Student: Which surface does the binder cover on this target, a tail assembly chaperone from Anayavirus?

The target sequence is MKVSKVRAGMYKVSAGGREFVVENVPLSFDEPSRWVWRVVDAEVFHDGWIGDFRTKREAVAAIADIAPEVEPEVEVEAAAVPAGLMTERSAAKMIADRWFEVGRAYGATRDVLQHPGSDGAKVRKALALFMSTVDDRRARRNFARGVRAKLEEMRGWQAWADSIGA

The starting binder is MRKELKAEVKASDKLLKEYVKYLESGNYSPEKNEEFIKEIEKKIKAIEKLKEKSKDDDAEDRILKWILDAFKAILAIYRLLLKAQRR

Computed backbone of the complex, before any changes:
């Protein structure tokens, strides 16, 4: 595992053939003593937040837990599944799609929750704290993908509006 | 996978779609937010009861946890939205 300093309070960590960013950021706007070390998966541009930790050492140590040698998933035989019969795999896909759409829906609330004069960072921190209790990595990944997808969509429209003097 | 779980996955998929649709609408009201919050809270309790019955089946427990957390995530969004509207 290799740790490289990118800048003050920001490190790149290479572990298990994966890349992570570990960054010291405030958890809350109102208290400087509430700084945390945030771990983000750098190799999946839409799979952002992984966890917040009190110390850099804890954040780096946690990377070993989330970058173990990934055993190949046991290939479930592609036995023909009768129409209408739900498998564990198809149920997991349906729920993963819902996590993505929940993430998009959160992104869609940005104009209300992150409008100038709102506590947008506090709102983001509150939801991030809840998401830290979600132990399923696919759920967190699909949620983050959904948020990013919606924000990129909205950012494109804003850039267009700015270009025509709106 | 048991029929009860299959039915819950489908029902939860439909409900989450409805709750997502409201959030994407951009047309929020405190009254509707409060109604949805109450509905989501009731659904979470129902899923928690089903999860307790399924705790000895690892696959069912994982699926139900995933659904439960999805409802909890969207509940958190609705509560934040309601709080922002009351400022």
């Amino acid at each position: 595992m290799k740790v490289s300093k990118v800048r003050a309070g920001m490190y790149k960590v290479s572990a298990g053939g994966r890349e992570f960013v570990v960054e010291n950021v405030p958890l809350s706007f109102d208290e400087p003593s509430r700084w945390v070390w945030r771990v983000v998966d750098a190799e999946v541009f839409h799979d952002g937040w992984i966890g917040d930790f009190r110390t850099k050492r804890e954040a780096v140590a946690a990377i070993a837990d989330i970058a173990p040698e990934v055993e190949p998933e046991v290939e479930v035989e592609a036995a023909a599944v009768p129409a209408g019969l739900m498998t564990e795999r198809s149920a997991a896909k349906m729920i993963a799609d819902r996590w993505f759409e929940v993430g998009r829906a959160y992104g869609a609330t940005r104009d209300v929750l992150q409008h100038p004069g709102s506590d947008g960072a506090k709102v983001r921190k509150a939801l991030a704290l809840f998401m830290s209790t979600v132990d399923d990595r696919r759920a967190r990944r699909n949620f983050a993908r959904g948020v990013r997808a919606k924000l990129e969509e909205m950012r494109g429209w804003q850039a267009w509006a700015d270009s025509i003097g709106a | 996978m048991r029929k009860e779980l299959k039915a819950e996955v489908k029902a939860s998929d439909k409900l989450l779609k409805e709750y997502v649709k409201y959030l994407e609408s951009g047309n929020y009201s405190p009254e509707k937010n409060e109604e949805f919050i109450k509905e989501i809270e009731k659904k979470i309790k129902a899923i928690e009861k089903l999860k307790e019955k399924s705790k000895d089946d690892d696959a069912e427990d994982r699926i139900l946890k995933w659904i439960l957390d999805a409802f909890k995530a969207i509940l958190a969004i609705y509560r934040l939205l309601l709080k922002a509207q009351r400022r």

Tutor: Helices 1 and 3 of this 87-residue minibinder cover a mostly helical surface, where target I95, W99, V102 and F130 lie among charged residues such as E88, R98 and D119. All structures and binding effects here are computed, not measured. Each design mutates the parent, the best binder so far.

Student: Binder D69, in helix 3, lies against target W99. Any predicted binding penalty from D69R?

Tutor: Yes, a large one, and no reliable pose emerges. A long, positive side chain may not suit this spot.

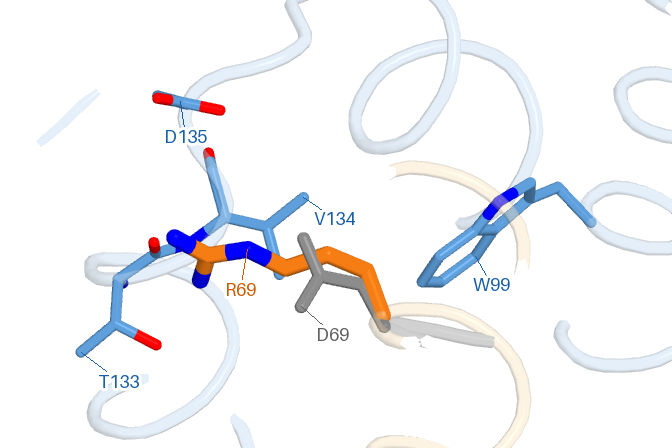
D69R overlaid on the parent's pose near target W99 and V134, with the old side chain gray, the new one orange and target residues blue. The close-ups each come from a single predicted structure, whose polar contacts are dashed; the text counts only contacts that most of the models share.

Student: D13, in helix 1, touches target M94 and forms a salt bridge with R98. What affinity change is expected for D13Y?

Tutor: A decrease, with the placement uncertain. Tyrosine gives up the charge that pairs with R98, a likely cost.

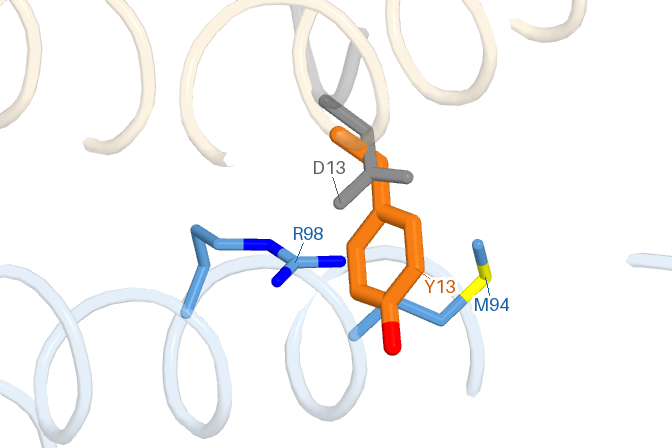
D13Y beside target M94 and R98.

Student: V9 touches target A91 and M94, K65 has no stable partner, and K72 meets F130. How does V9P+K65N+K72E compare with the parent?

Tutor: It is predicted to bind far more weakly, with no dependable pose. Proline could disrupt helix 1, but its effect isn't isolated.

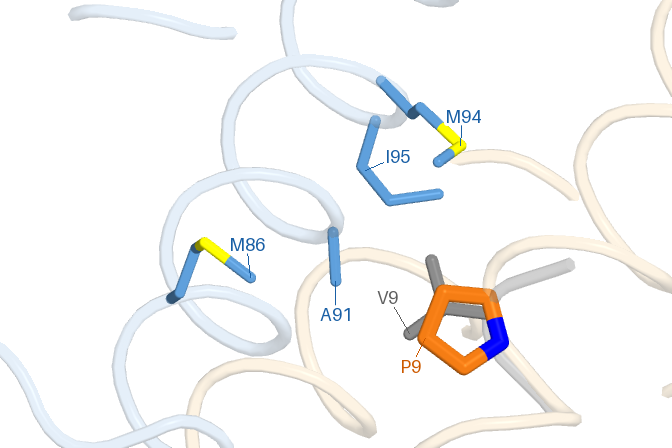
V9P near target A91 and M94.

Student: I74, in helix 3, only grazes target V102. Does I74F carry a predicted penalty?

Tutor: A heavy one, and the binder has no clear placement. There may be too little room for a ring.

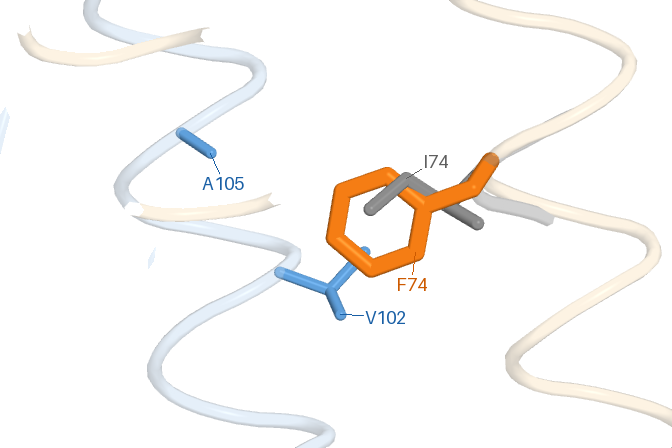
I74F overlaid on the parent's pose near target V102 and A105.

Student: K6 has no stable partner, loop residue Y28 touches target V112, and R87 pairs with D119. What is expected of K6R+Y28R+R87V?

Tutor: Lower affinity. R6 reaches target M86, but R28 only brushes A108 and V112, and V87 has no lasting contact. The lost salt bridge and aromatic packing may both contribute.

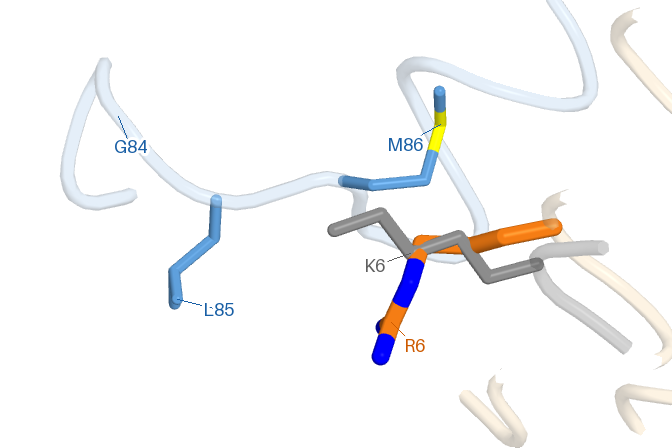
K6R near target L85 and M86.

Student: I63, in helix 3, touches target E88 and A91. How does I63L bind in the model?

Tutor: More tightly, so it becomes the parent. L63 keeps A91, and binder M1 gains target E88 while binder R62 loses its salt bridge there. Leucine generally suits helices better, which may help; the contacts alone don't settle it.

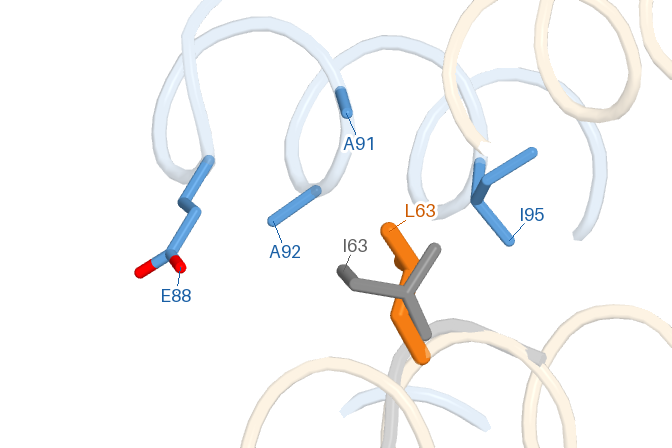
I63L beside target E88 and A91.

Student: Back to D69, against target W99. Any computed penalty from D69Q?

Tutor: Yes, a large one. Q69 still touches W99, but binder W66 loses target I95, A96 and a backbone hydrogen bond with W99. The longer, neutral side chain may unsettle that neighbor.

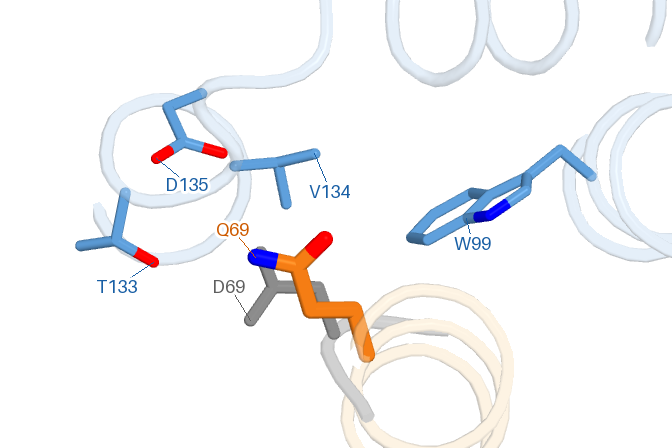
D69Q near target W99, V134 and D135.

Student: L63 rests on target A91. What affinity change is expected for L63Y?

Tutor: A steep decrease. Y63 touches target E88, A92 and I95, while binder M1, K6 and I74 lose contacts. The ring probably pushes the helices out of place.

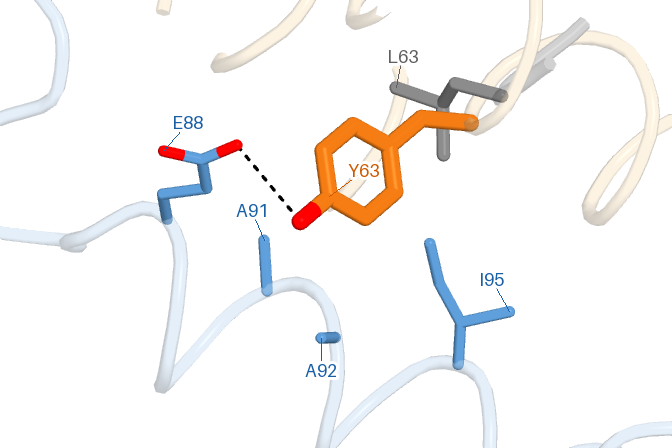
L63Y among target E88, A91, A92 and I95.

Student: A70, in helix 3, sits against target W99. Describe how A70V binds.

Tutor: About as the parent does in the prediction, so alanine stays. Valine adds target V102, but binder W66 loses its hydrogen bond with W99, and the two may cancel.

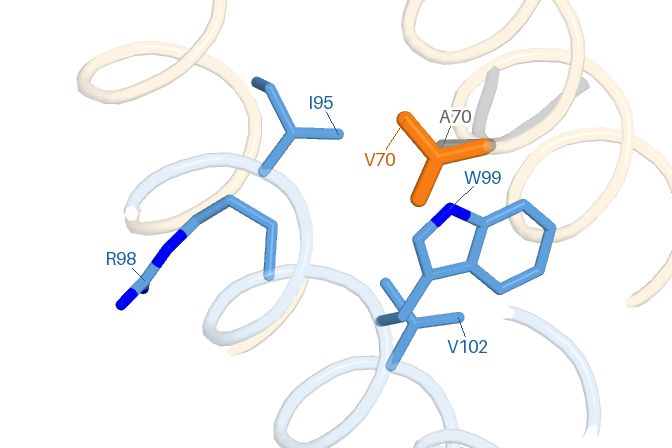
A70V beside target W99 and V102.

Student: In helix 1, K6 and K10 now touch target M86, and L23 touches A105 and T109. Any predicted penalty from K6Y+K10A+L23F?

Tutor: A severe one. Y6 reaches target M86, T87 and A91 and hydrogen-bonds to the E88 backbone, A10 makes little contact, and F23 keeps both partners. Binder M1 loses its contacts, perhaps displaced by tyrosine, though no mutation is isolated.

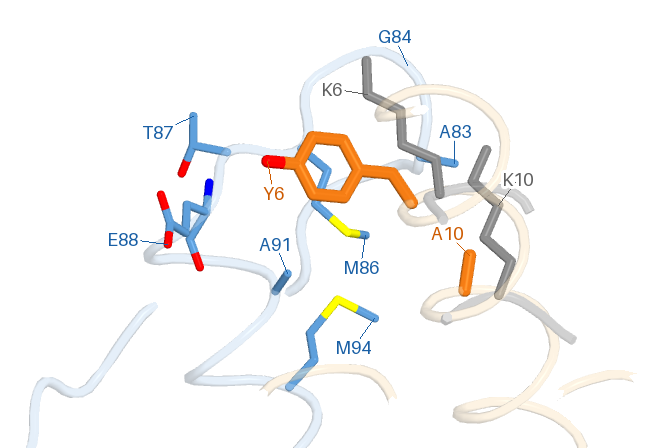
K6Y+K10A near target M86, T87, E88 and A91.

Student: A76, in helix 3, hardly reaches target L127. What is the expected affinity change for A76M?

Tutor: An increase, and the mutation is kept. Methionine packs against target L127 and F130, probably filling hydrophobic space that alanine leaves empty.

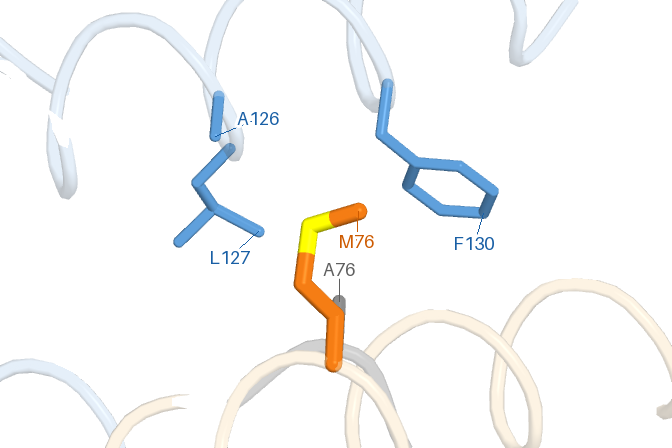
A76M beside target A126, L127 and F130.

Student: E24 touches target A105 and pairs with K150, W66 nestles among I95, W99, R138 and their neighbors, and D69 meets W99 and V134. How does E24R+W66R+D69A compare?

Tutor: Its modelled binding is weaker. R24 has no stable partner, A69 keeps only V134, and R66 touches just A92 and D136. Its new salt bridge with D136 apparently cannot offset the combined losses.

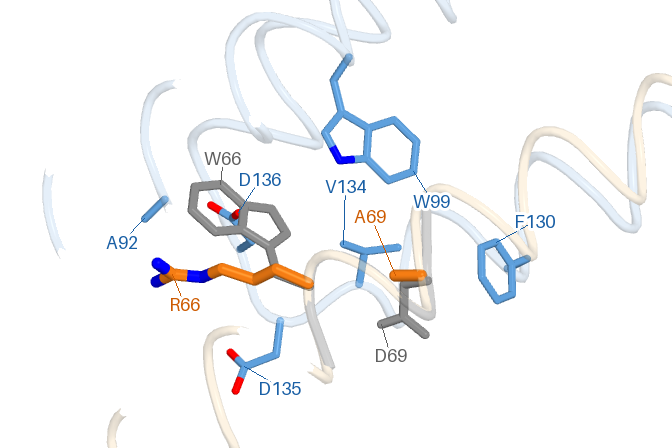
W66R+D69A near target A92, W99, V134 and D136, with the parent overlaid on the new pose.

Student: M1, at the binder's tip, touches target M86, E88 and A91. Any predicted penalty from M1L?

Tutor: Yes. Leucine touches T87 and E88 but misses the other two, perhaps lacking methionine's flexible reach.

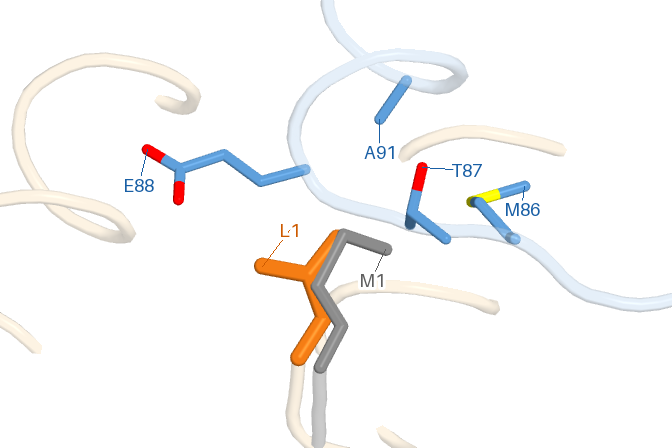
M1L near target M86, T87, E88 and A91.

Student: What affinity change is expected for A70G, at the position facing target W99?

Tutor: A large decrease. Glycine scarcely meets W99 and may loosen the helix. Since valine is tolerated, this spot seems to need at least a methyl group.

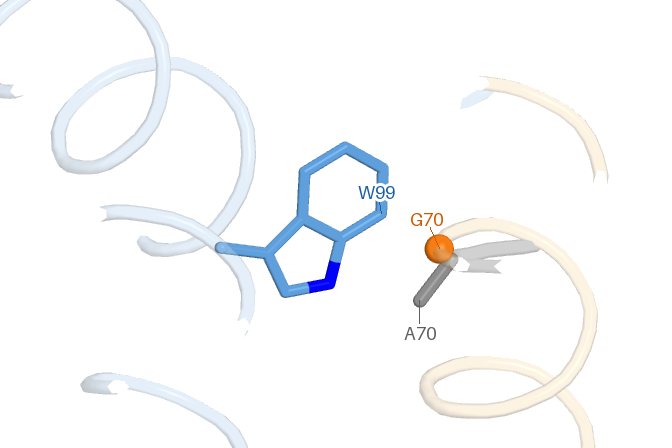
A70G beside target W99.

Student: L23 touches target A105 and T109, E24 pairs with K150, and I67 touches I95. Describe how L23I+E24R+I67L binds.

Tutor: More weakly than the parent, by prediction. L67 keeps I95, but I23 loses T109, and R24 trades the salt bridge for a position near the positive target R104. Repulsion is plausible, though E24R never appears alone.

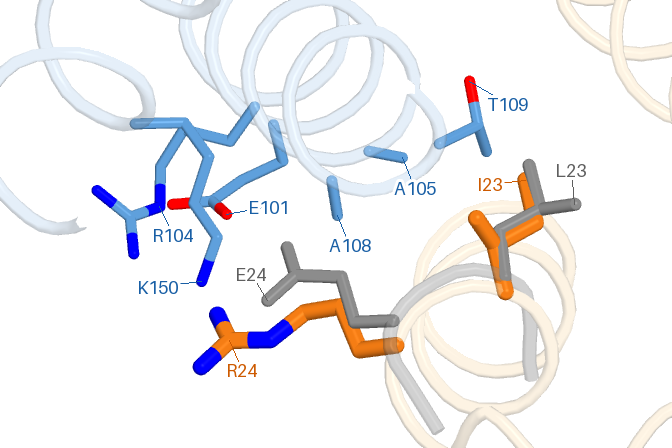
E24R and L23I near target R104, A105, T109 and K150.

Student: D13 pairs with target R98, L63 touches A91, and D69 meets W99 and V134. Any computed penalty from D13N+L63I+D69I?

Tutor: A large one, with no trustworthy pose. It removes two aspartates and undoes I63L, so the cost could be shared.

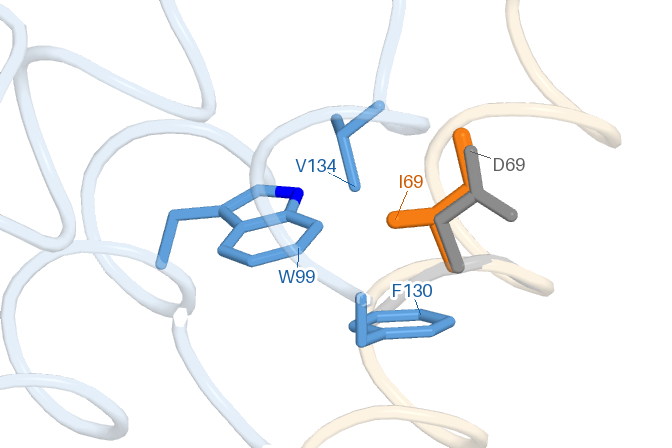
D69I overlaid on the parent's pose near target W99, F130 and V134.

Student: K6 touches target M86, V20 touches E101, V102 and A105, and L80 touches V123. What is expected of K6E+V20T+L80G?

Tutor: Higher affinity, making this the parent. T20 keeps all three partners, E6 has none, and G80 only skims L113 and V123. Binder E24 gains target A108 and binder D69 gains F130, so the binder may settle differently, but no single mutation can take the credit.

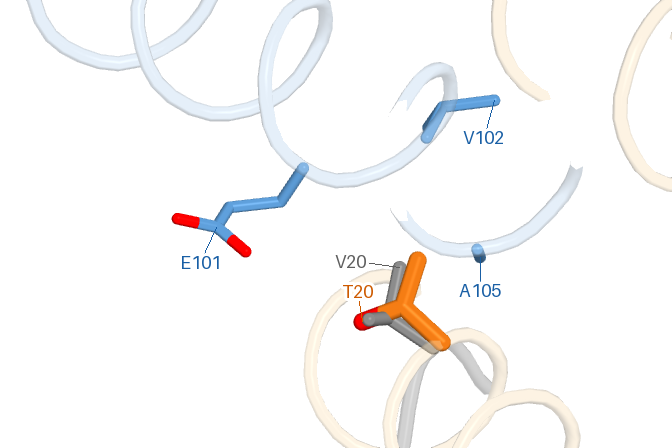
V20T beside target E101, V102 and A105.

Student: L23 lies on target A105 and T109. How does L23K bind in the model?

Tutor: Far more weakly, and in a different pose, where K23 forms a salt bridge with target E88. The original, largely nonpolar patch probably accommodates a charge poorly.

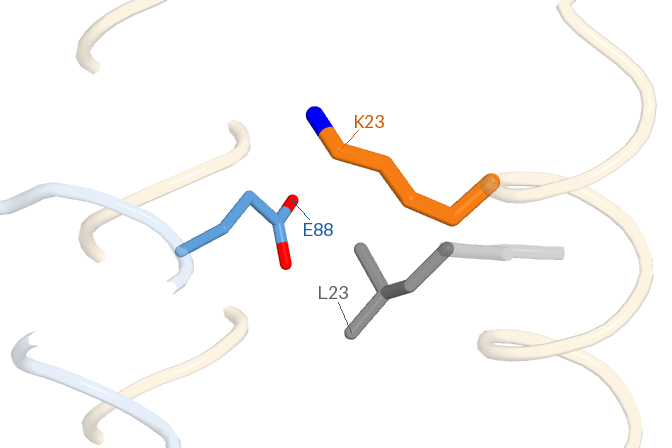
L23K near target E88, with the parent overlaid on the new pose.

Student: Which design is best overall?

Tutor: The one carrying K6E+V20T+I63L+A76M+L80G, predicted to bind far better than the start, with a confidently modelled interface.

Its sequence is MRKELEAEVKASDKLLKEYTKYLESGNYSPEKNEEFIKEIEKKIKAIEKLKEKSKDDDAEDRLLKWILDAFKAILMIYRGLLKAQRR

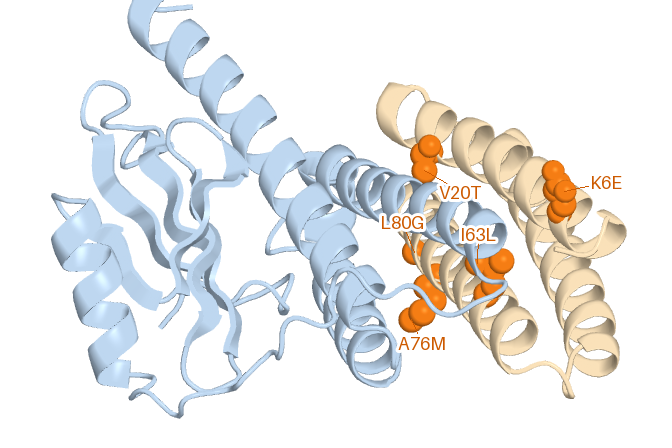
The final complex, with the target pale blue, the binder pale orange and side chains that differ from the start as orange spheres.

Student: So what does this target want from a binder?

Tutor: The predictions favor close packing by helix 3 around target W99 and F130: tryptophan spanning many contacts at binder position 66, aspartate at 69, alanine or valine at 70, and methionine at 76. Leucine is preferred at 63 and 23, and methionine at 1. Acidic binder residues suit the target's positive charges, with D13 facing R98 and E24 facing R104 and K150, although the evidence for E24 comes only from combined mutations. The predictions argue against aromatic rings at 13, 63 or 74, glycine at 70, lysine at 23 and replacing D69.